# Editing a minibinder against a DUF3127 domain-containing protein

A tryptophan on a helix is the landmark of this site on a DUF3127 domain-containing protein from Flavobacteriia. Beside that helix runs a strand whose backbone is available for pairing. The binder is an 87-residue minibinder. All structures and binding outcomes here are predictions from a modelled interface, not measurements.

Target sequence: MKDLLTSIKAQTSNSFSRQFTVTEPKADKTGKLKLWDLLTEIEESTSEPTKQLCSVAPEYEKHRRNVNLDKFSDAHLGDEVEILARFYPSEKRTVKLRLFVRVLKGPKRTKKVARAEYTYEAVHEKQLSKAS

Starting binder: MSSSRSSAVILTIRFTRTRDADGDLRENLSIDFFISAAATEEPLSEDEIEVTPVDSDPASAFDADDIADLRRIFFRGLRPLGRFSIR

Predicted complex (target, then binder):
């Protein structure tokens, strides 16, 4: 395999999509999606991408080095929210998954809610053997 | 090492809030993960995830419920690849 992204695309898509509705338990008293529930939905949206990543490159074992979330606006009770995830190239034995969170307002209208970036790092076998 | 618990995973969390020029709230959450070498030899349990908030604003300090929620959220992300335990 020449490139991790090329290997992912060869098996399936480099892009993943998931939708959810902001329900009453996920909203605060003012009707805004709670930050922790947003984070939960983002984390859950990484499940399928990371399953695919590990099928192609098991050395990544889903070892997150960093998660960065920028929140720009609120989703509200009753909103349909889409989380779009894509793998991006990175350096030095790392892979990045970027997630874009938006409210679906109509056929071609969305409102940007948040952007997250997960950085995964390959696990070195020698580190594991040193612990034994 | 006189560390109390053999924490397998340490989450260092920075949370900042700013208002842009239009007065709209902008929030950033940055989480760094450190996985100790010892953690790779034993099953990981949720209580082995230490959450360390790093912020200078007391009004945005995390309470115990926030810490527990963050632990729970990220414990699930660590489990699908065989790094899990049930305690």
């Amino acid at each position: 395999m020449k490139d991790l992204l090329t290997s992912i695309k060869a098996q399936t898509s480099n892009s993943f999509s998931r939708q959810f509705t902001v329900t009453e338990p996920k909203a605060d008293k003012t009707g805004k999606l709670k930050l922790w529930d947003l984070l939960t939905e983002i984390e859950e949206s990484t499940s399928e991408p990371t399953k695919q990543l590990c099928s192609v490159a098991p050395e990544y074992e889903k070892h997150r080095r960093n998660v960065n979330l920028d929140k720009f606006s609120d989703a509200h009770l009753g909103d349909e929210v889409e989380i779009l995830a894509r793998f991006y190239p990175s350096e030095k034995r790392t892979v990045k998954l970027r997630l874009f969170v938006r409210v679906l307002k109509g056929p071609k209208r969305t409102k940007k809610v948040a952007r997250a970036e997960y950085t995964y790092e390959a696990v070195h076998e020698k580190q594991l053997s040193k612990a034994s | 090492m006189s560390s109390s618990r053999s924490s397998a995973v340490i989450l260092t969390i920075r949370f900042t809030r700013t208002r842009d020029a239009d007065g709209d709230l902008r929030e950033n959450l940055s989480i760094d993960f450190f996985i100790s070498a010892a953690a790779t030899e034993e099953p990981l349990s949720e209580d082995e995830i230490e959450v360390t908030p790093v912020d200078s604003d007391p009004a945005s300090a995390f309470d115990a419920d926030d810490i527990a929620d963050l632990r729970r959220i990220f414990f699930r992300g660590l489990r699908p690849l065989g790094r899990f335990s049930i305690r």

At the start, the binder's second strand pairs with target Arg65, Val67, Leu69 and Lys71. The binder's first helix lies against the target's Trp36, Leu39, Glu43 and Glu44. Edits are always made to the binder, each time on the best design so far.

## Design 1: p.Leu78Ile

Leu78, in the binder's helix, only grazes target Arg64. The p.Leu78Ile variant shows essentially unchanged predicted binding and is not kept. Isoleucine makes the same marginal contact, so the different branching probably matters little here.

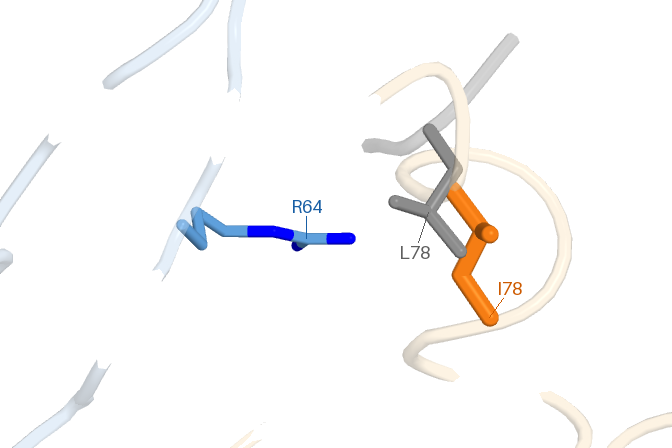
The p.Leu78Ile edit beside target Arg64, with the old side chain gray, the new one orange and target residues blue. Throughout, dashed lines are the polar contacts of just the one model drawn; the discussion ignores those that don't recur across predictions.

## Design 2: p.Phe33Leu

Binder Phe33 lies across target Arg64, Arg65, Asn66 and Val67, and its backbone pairs with Arg65. Computed against the best design so far, p.Phe33Leu is about flat for binding and is set aside. Leucine retains the backbone hydrogen bond but packs only against Arg65. A smaller hydrophobic side chain apparently suffices in this setting.

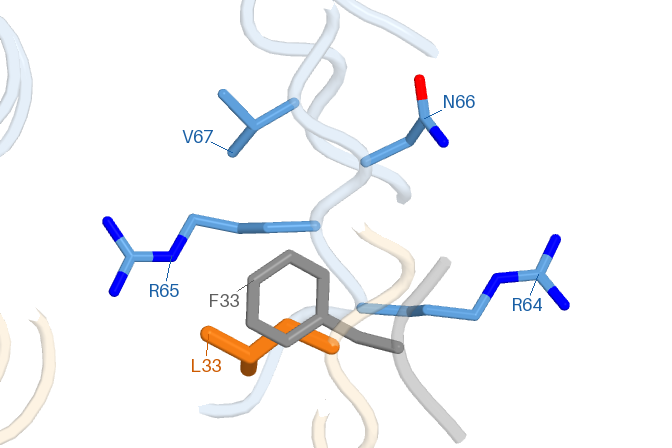
The p.Phe33Leu edit with target Arg64, Arg65, Asn66 and Val67.

## Design 3: p.Phe33Lys

The same ring, spanning target Arg64 to Val67, now gives way to lysine. The computed read on p.Phe33Lys is a probable large loss in affinity, so Phe33 stays. No reliable bound pose emerges. Since leucine is tolerated, the likely problem is a positive charge beside two target arginines.

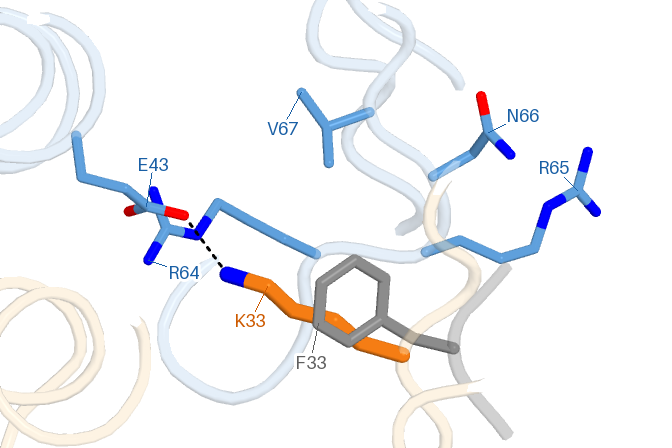
The p.Phe33Lys edit with target Glu43 and Arg64 through Val67.

## Design 4: p.Leu81Arg

Leu81, in a binder loop, rests against target Glu61. Modelling places p.Leu81Arg about level with the best design so far, which stands. Arginine could in principle pair with that glutamate, but it finds no lasting partner. Elsewhere, binder Ser30 gains a hydrogen bond to target Asn66 and binder Ile73 meets target Thr40, perhaps offsetting the lost contact.

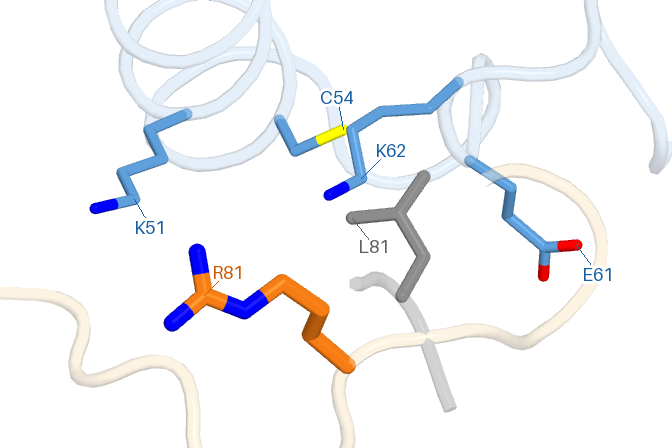
The p.Leu81Arg edit with target Lys51, Cys54, Glu61 and Lys62.

## Design 5: p.Ile31Tyr and p.Arg83Lys

Binder Ile31 hydrogen-bonds through its backbone to target Asn66 and Val67, while loop residue Arg83 has no stable contact. Introducing p.Ile31Tyr and p.Arg83Lys sharply lowers predicted affinity, and both are dropped. The binder cannot be placed with confidence. A bulky tyrosine may crowd the paired strands, though neither edit is tested alone.

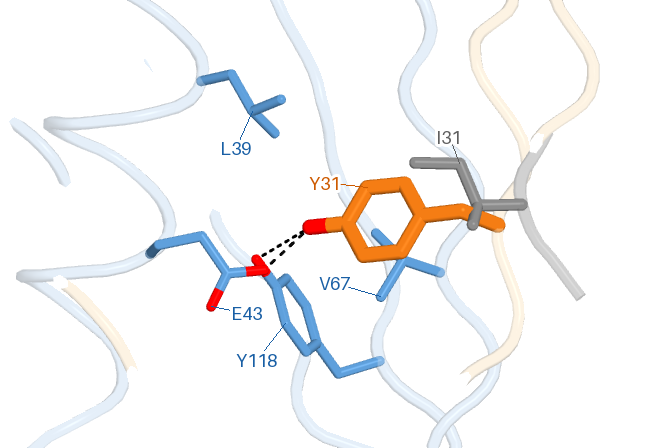
The p.Ile31Tyr edit with target Leu39, Glu43, Val67 and Tyr118.

## Design 6: p.Arg76Met

Arg76, in the binder's helix, forms a salt bridge with target Glu44. The p.Arg76Met variant shows greatly reduced predicted binding and is discarded. Its bound pose is uncertain. Neutral methionine cannot form the bridge, which may help position the helix in this version of the binder.

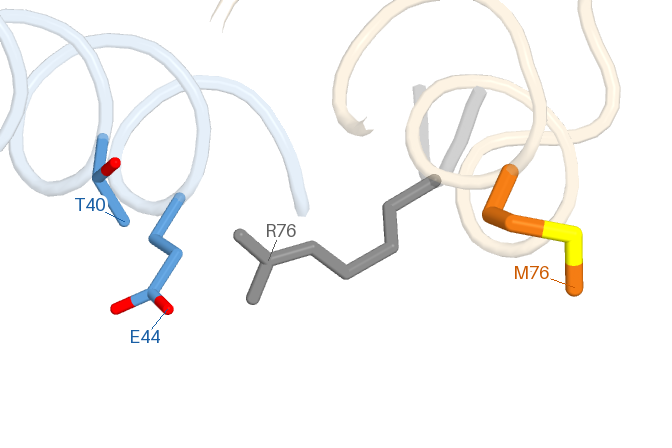
The p.Arg76Met edit laid onto the earlier design's pose, with target Thr40 and Glu44.

## Design 7: p.Ile73Leu and p.Phe74Ile

Binder Ile73 and Phe74 both press against target Leu39 and Glu43, and the Phe74 backbone hydrogen-bonds to target Arg64. Computed against the best design so far, p.Ile73Leu with p.Phe74Ile is negative for binding, and neither is kept. The pose shifts: Leu73 holds only Glu43, and Ile74 merely brushes Arg64. Both replacements are hydrophobic yet lose Leu39, suggesting that shape matters on this helix face.

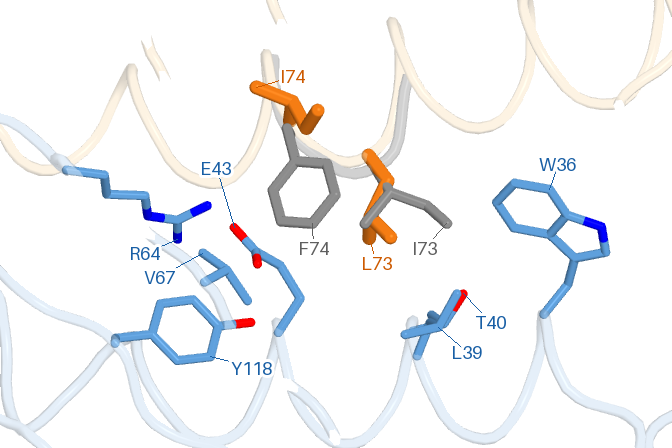
The p.Ile73Leu and p.Phe74Ile edits among target residues including Trp36, Leu39, Glu43 and Arg64.

## Design 8: p.Asp69Ala

Asp69, in the binder's helix, sits against target Trp36. Modelling places p.Asp69Ala far above the best design so far, and the edit is carried forward. Alanine still touches the tryptophan, and binder Ile73 gains contact with target Thr40. A methyl group probably suits the indole ring better than a carboxylate, which is costly to shield from water. Alanine also tends to stabilize helices.

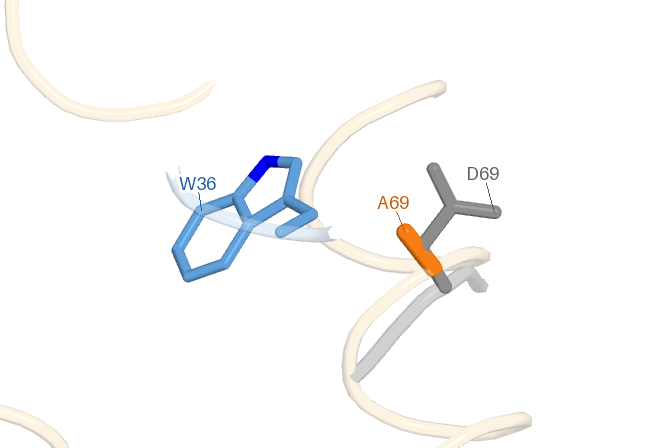
The p.Asp69Ala edit beside target Trp36.

## Design 9: p.Arg26Asp and p.Gly82Arg

Binder Arg26 lies against target Phe72, and binder Gly82 just reaches target Glu61. Introducing p.Arg26Asp and p.Gly82Arg greatly lowers predicted affinity, so neither is retained. There is no dependable pose to inspect. Short, negative aspartate may replace arginine poorly against an aromatic ring, but the loop edit could also be responsible.

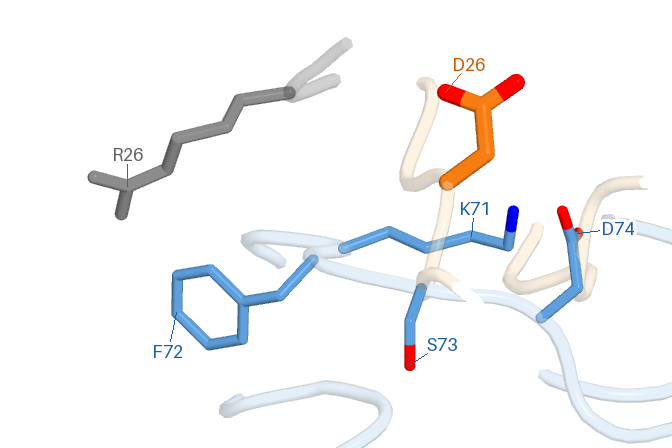
The p.Arg26Asp edit laid onto the earlier design's pose, with target Lys71, Phe72, Ser73 and Asp74.

## Design 10: p.Gly82Ser

Binder Gly82, with its faint contact to target Glu61, now changes alone. The p.Gly82Ser variant shows about the same predicted binding and is not adopted. Serine has no consistent partner. Binder Leu29 and Ser30 gain contacts with target Trp36 and Asn66 respectively, while binder Ile35 leaves target His63. The loop apparently does not require glycine.

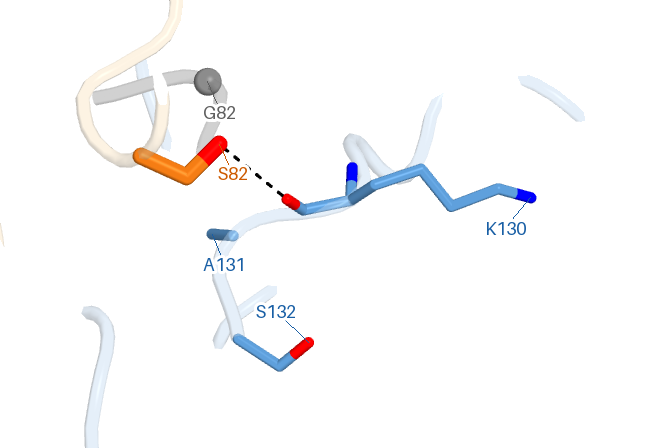
The p.Gly82Ser edit with target Lys130, Ala131 and Ser132, the old binder laid onto the new pose.

## Design 11: p.Leu70Phe and p.Phe84Ile

Binder Leu70 contacts target Trp36, and binder Phe84, in a loop, rests on target Pro58. Computed against the best design so far, p.Leu70Phe with p.Phe84Ile is strongly negative for binding, and both are dropped. Phe70 still meets the tryptophan, but Ile84 has no lasting contact. Some contacts form elsewhere, while packing against target Leu35, Thr40 and His63 is lost. Crowding near Trp36, a released loop or both could explain the result.

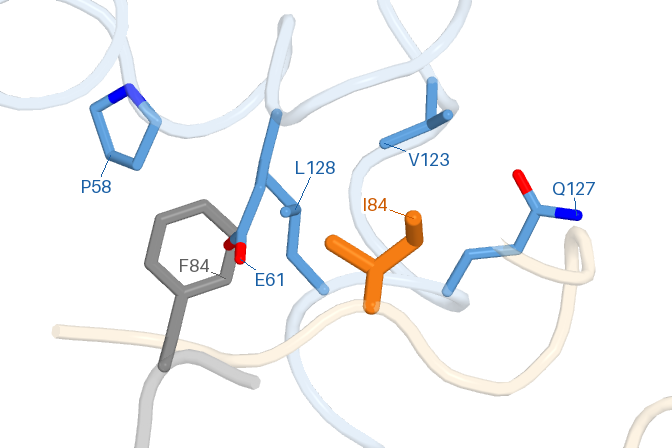
The p.Phe84Ile edit with target Pro58, Glu61, Val123, Gln127 and Leu128, the old binder laid onto the new pose.

## Design 12: p.Asp24Glu and p.Pro80Tyr

Neither Asp24 in the binder's second strand nor Pro80 at the end of its helix steadily touches the target at this stage. The computed read on p.Asp24Glu with p.Pro80Tyr is a probable gain in affinity, and both are carried forward. Glu24 still has no partner, and Tyr80 only skims target Cys54. The backbone hydrogen bond of binder Gly77 moves from target Arg64 to Glu43. Removing proline may relax the helix end, but the contacts do not clearly explain the gain or assign it to either edit.

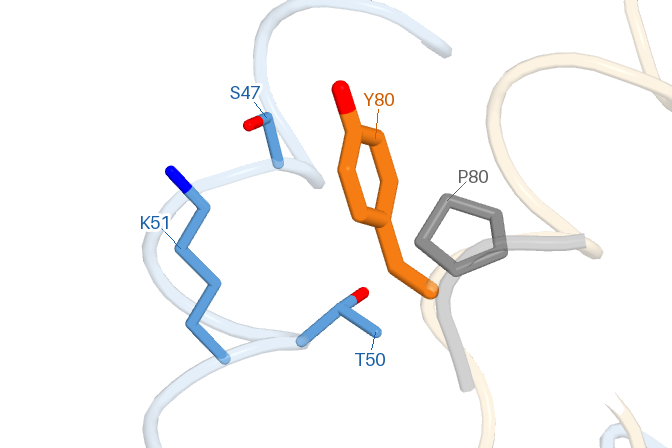
The p.Pro80Tyr edit with target Ser47, Thr50 and Lys51.

## Design 13: p.Leu29Phe and p.Phe33Leu

Binder Leu29 pairs its backbone with target Leu69, and binder Phe33 covers target Arg64 to Val67. Modelling places p.Leu29Phe with p.Phe33Leu far below the best design so far, which stands. Phe29 adds packing against target Leu35, Trp36 and Leu69, Leu33 keeps only Arg65, and binder Gly77 loses its bond to target Glu43. Because p.Phe33Leu is neutral in an earlier background, suspicion falls on the larger ring at 29 or on the combination, despite the added contacts.

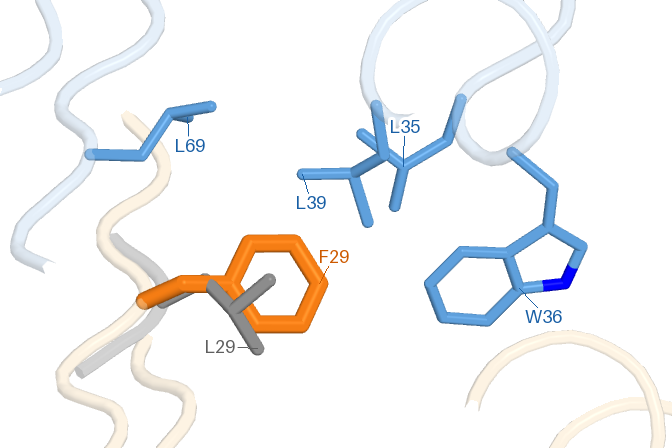
The p.Leu29Phe edit with target Leu35, Trp36, Leu39 and Leu69.

## Design 14: p.Ala8Leu

Ala8 sits in a binder loop with no regular target contact. Introducing p.Ala8Leu keeps predicted affinity about the same, and the edit is left out. Leucine also finds no partner, probably because it lies too far from the interface.

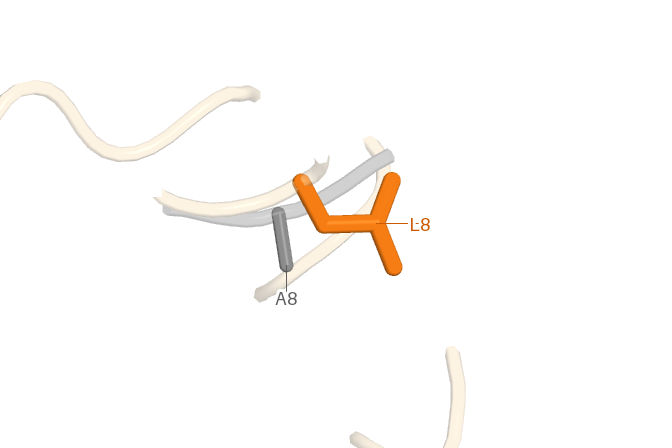
The p.Ala8Leu edit, with no target residue close enough to draw.

## Design 15: p.Phe33Tyr

This edit adds a hydroxyl to the binder ring that covers target Arg64 to Val67. The p.Phe33Tyr variant shows reduced predicted binding and is not kept. Tyrosine preserves the backbone pairing and hydrogen-bonds to Arg64, but no longer packs against Asn66. The new bond may not repay the cost of putting a polar group where nonpolar side chains fit.

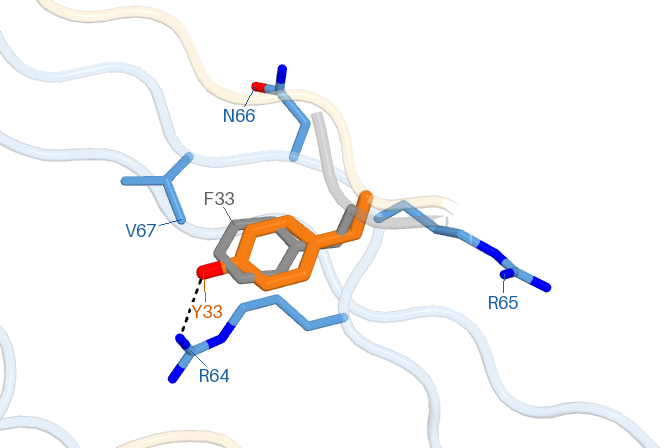
The p.Phe33Tyr edit with target Arg64, Arg65, Asn66 and Val67.

## Design 16: p.Ser30Asn and p.Leu81Asp

Binder Ser30 lightly touches target Asn66, Val67 and Asn68, while binder Leu81 now rests on target Thr50 and Tyr120. Computed against the best design so far, p.Ser30Asn with p.Leu81Asp is roughly flat for binding, and neither is adopted. Asn30 hydrogen-bonds to both asparagines, and Asp81 keeps Thr50 and forms a salt bridge with target Arg64. Contacts lost elsewhere, to target Thr40, Glu43 and His63, may cancel these gains.

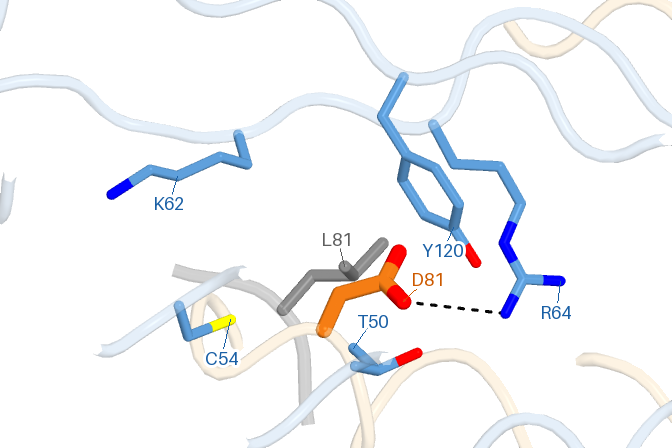
The p.Leu81Asp edit with target Thr50, Cys54, Lys62, Arg64 and Tyr120.

## Design 17: p.Thr40Arg and p.Arg76Leu

The binder's own Thr40, in a loop, has no stable contact by now, while its Arg76 bridges to target Glu44. The computed read on p.Thr40Arg with p.Arg76Leu is probably no real difference, so both are set aside. Leu76 loses the bridge, but Arg40 forms another with target Glu61 and leans on target His63. Given the large loss with methionine at 76, the new bridge may be compensating. Alternatively, leucine or the edits carried forward since may make Arg76 easier to replace.

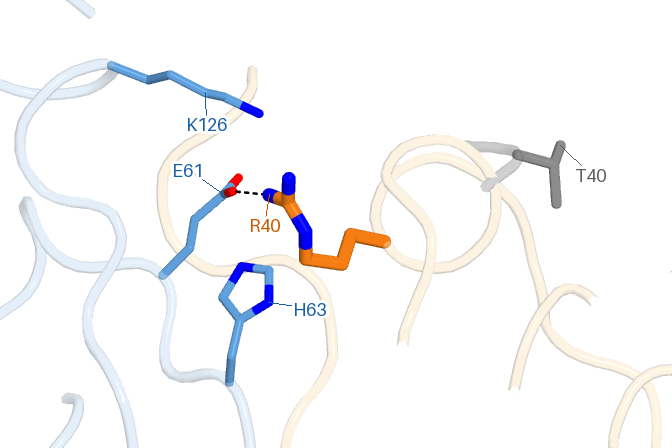
The p.Thr40Arg edit with target Glu61, His63 and Lys126, the old binder laid onto the new pose.

## Design 18: p.Ala69Asp and p.Tyr80Pro

These edits restore two starting residues in place of Ala69, which touches target Trp36, and Tyr80, which skims target Cys54. Modelling places p.Ala69Asp with p.Tyr80Pro below the best design so far, so Ala69 and Tyr80 stay. Asp69 meets the tryptophan again, Pro80 grazes target Glu61, and binder Gly77 switches its bond back to target Arg64. The loss fits a penalty for a carboxylate against Trp36, though proline's share is not isolated.

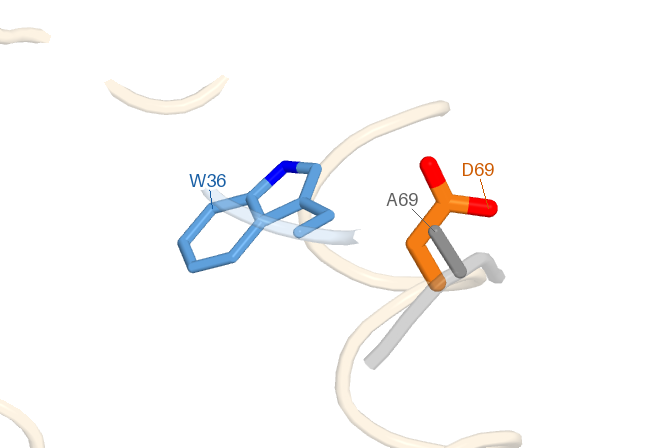
The p.Ala69Asp edit beside target Trp36.

## Design 19: p.Arg26Glu and p.Ile35Arg

At opposite ends of the paired stretch, binder Arg26 contacts target Phe72 and binder Ile35 contacts target His63. Introducing p.Arg26Glu and p.Ile35Arg steeply lowers predicted affinity, and both are discarded. No trustworthy pose results. An acid at 26 is again suspect, but Arg35 could also be repelled by target Lys62 and Arg64.

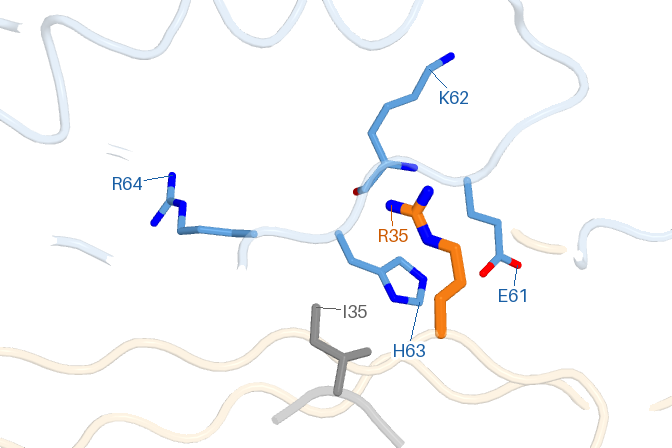
The p.Ile35Arg edit laid onto the earlier design's pose, with target Glu61, Lys62, His63 and Arg64.

## The best design overall

Design 12 is the best overall. It carries p.Asp24Glu, p.Asp69Ala and p.Pro80Tyr, is predicted to bind far better than the start, and has a confidently modelled interface.

Final binder: MSSSRSSAVILTIRFTRTRDADGELRENLSIDFFISAAATEEPLSEDEIEVTPVDSDPASAFDADDIAALRRIFFRGLRYLGRFSIR

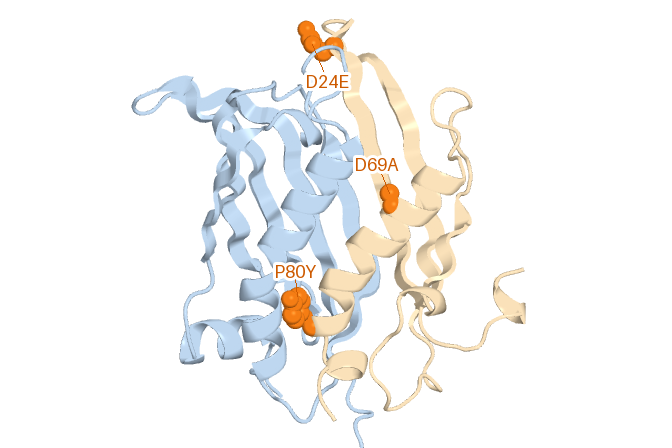
The whole final complex, with the target pale blue, the binder pale orange and side chains that differ from the start as orange spheres.

## What this target wants from a binder

The predictions favor a strand paired with target Arg65 to Lys71 through the backbones of binder residues 27, 29, 31 and 33. Position 33 suits a nonpolar side chain: phenylalanine serves, leucine alone is tolerated, tyrosine is worse and lysine far worse. Leu29, Ile31 and Arg26 are the safer choices, since aromatics at 29 or 31 and acids at 26 appear in much poorer designs, though always alongside another edit.

On the helix, the predictions favor alanine over aspartate at 69, against target Trp36, the only gain isolated to one edit. Binder Phe62, Asp66, Leu70 and Ile73 also surround that ring, and Ile73 and Phe74 cover target Leu39 and Glu43. Designs that reshape the hydrophobic residues at 70, 73 and 74 fare worse. Arg76 opposite target Glu44 is worth keeping, although one design with a salt bridge elsewhere does as well without it.

Glu24 and Tyr80 are favored as a pair, and positions 8, 78 and 81 tolerate the replacements tried. Avoid adding bulk or polar groups merely to make more contacts, since several designs gain contacts with no gain in predicted binding.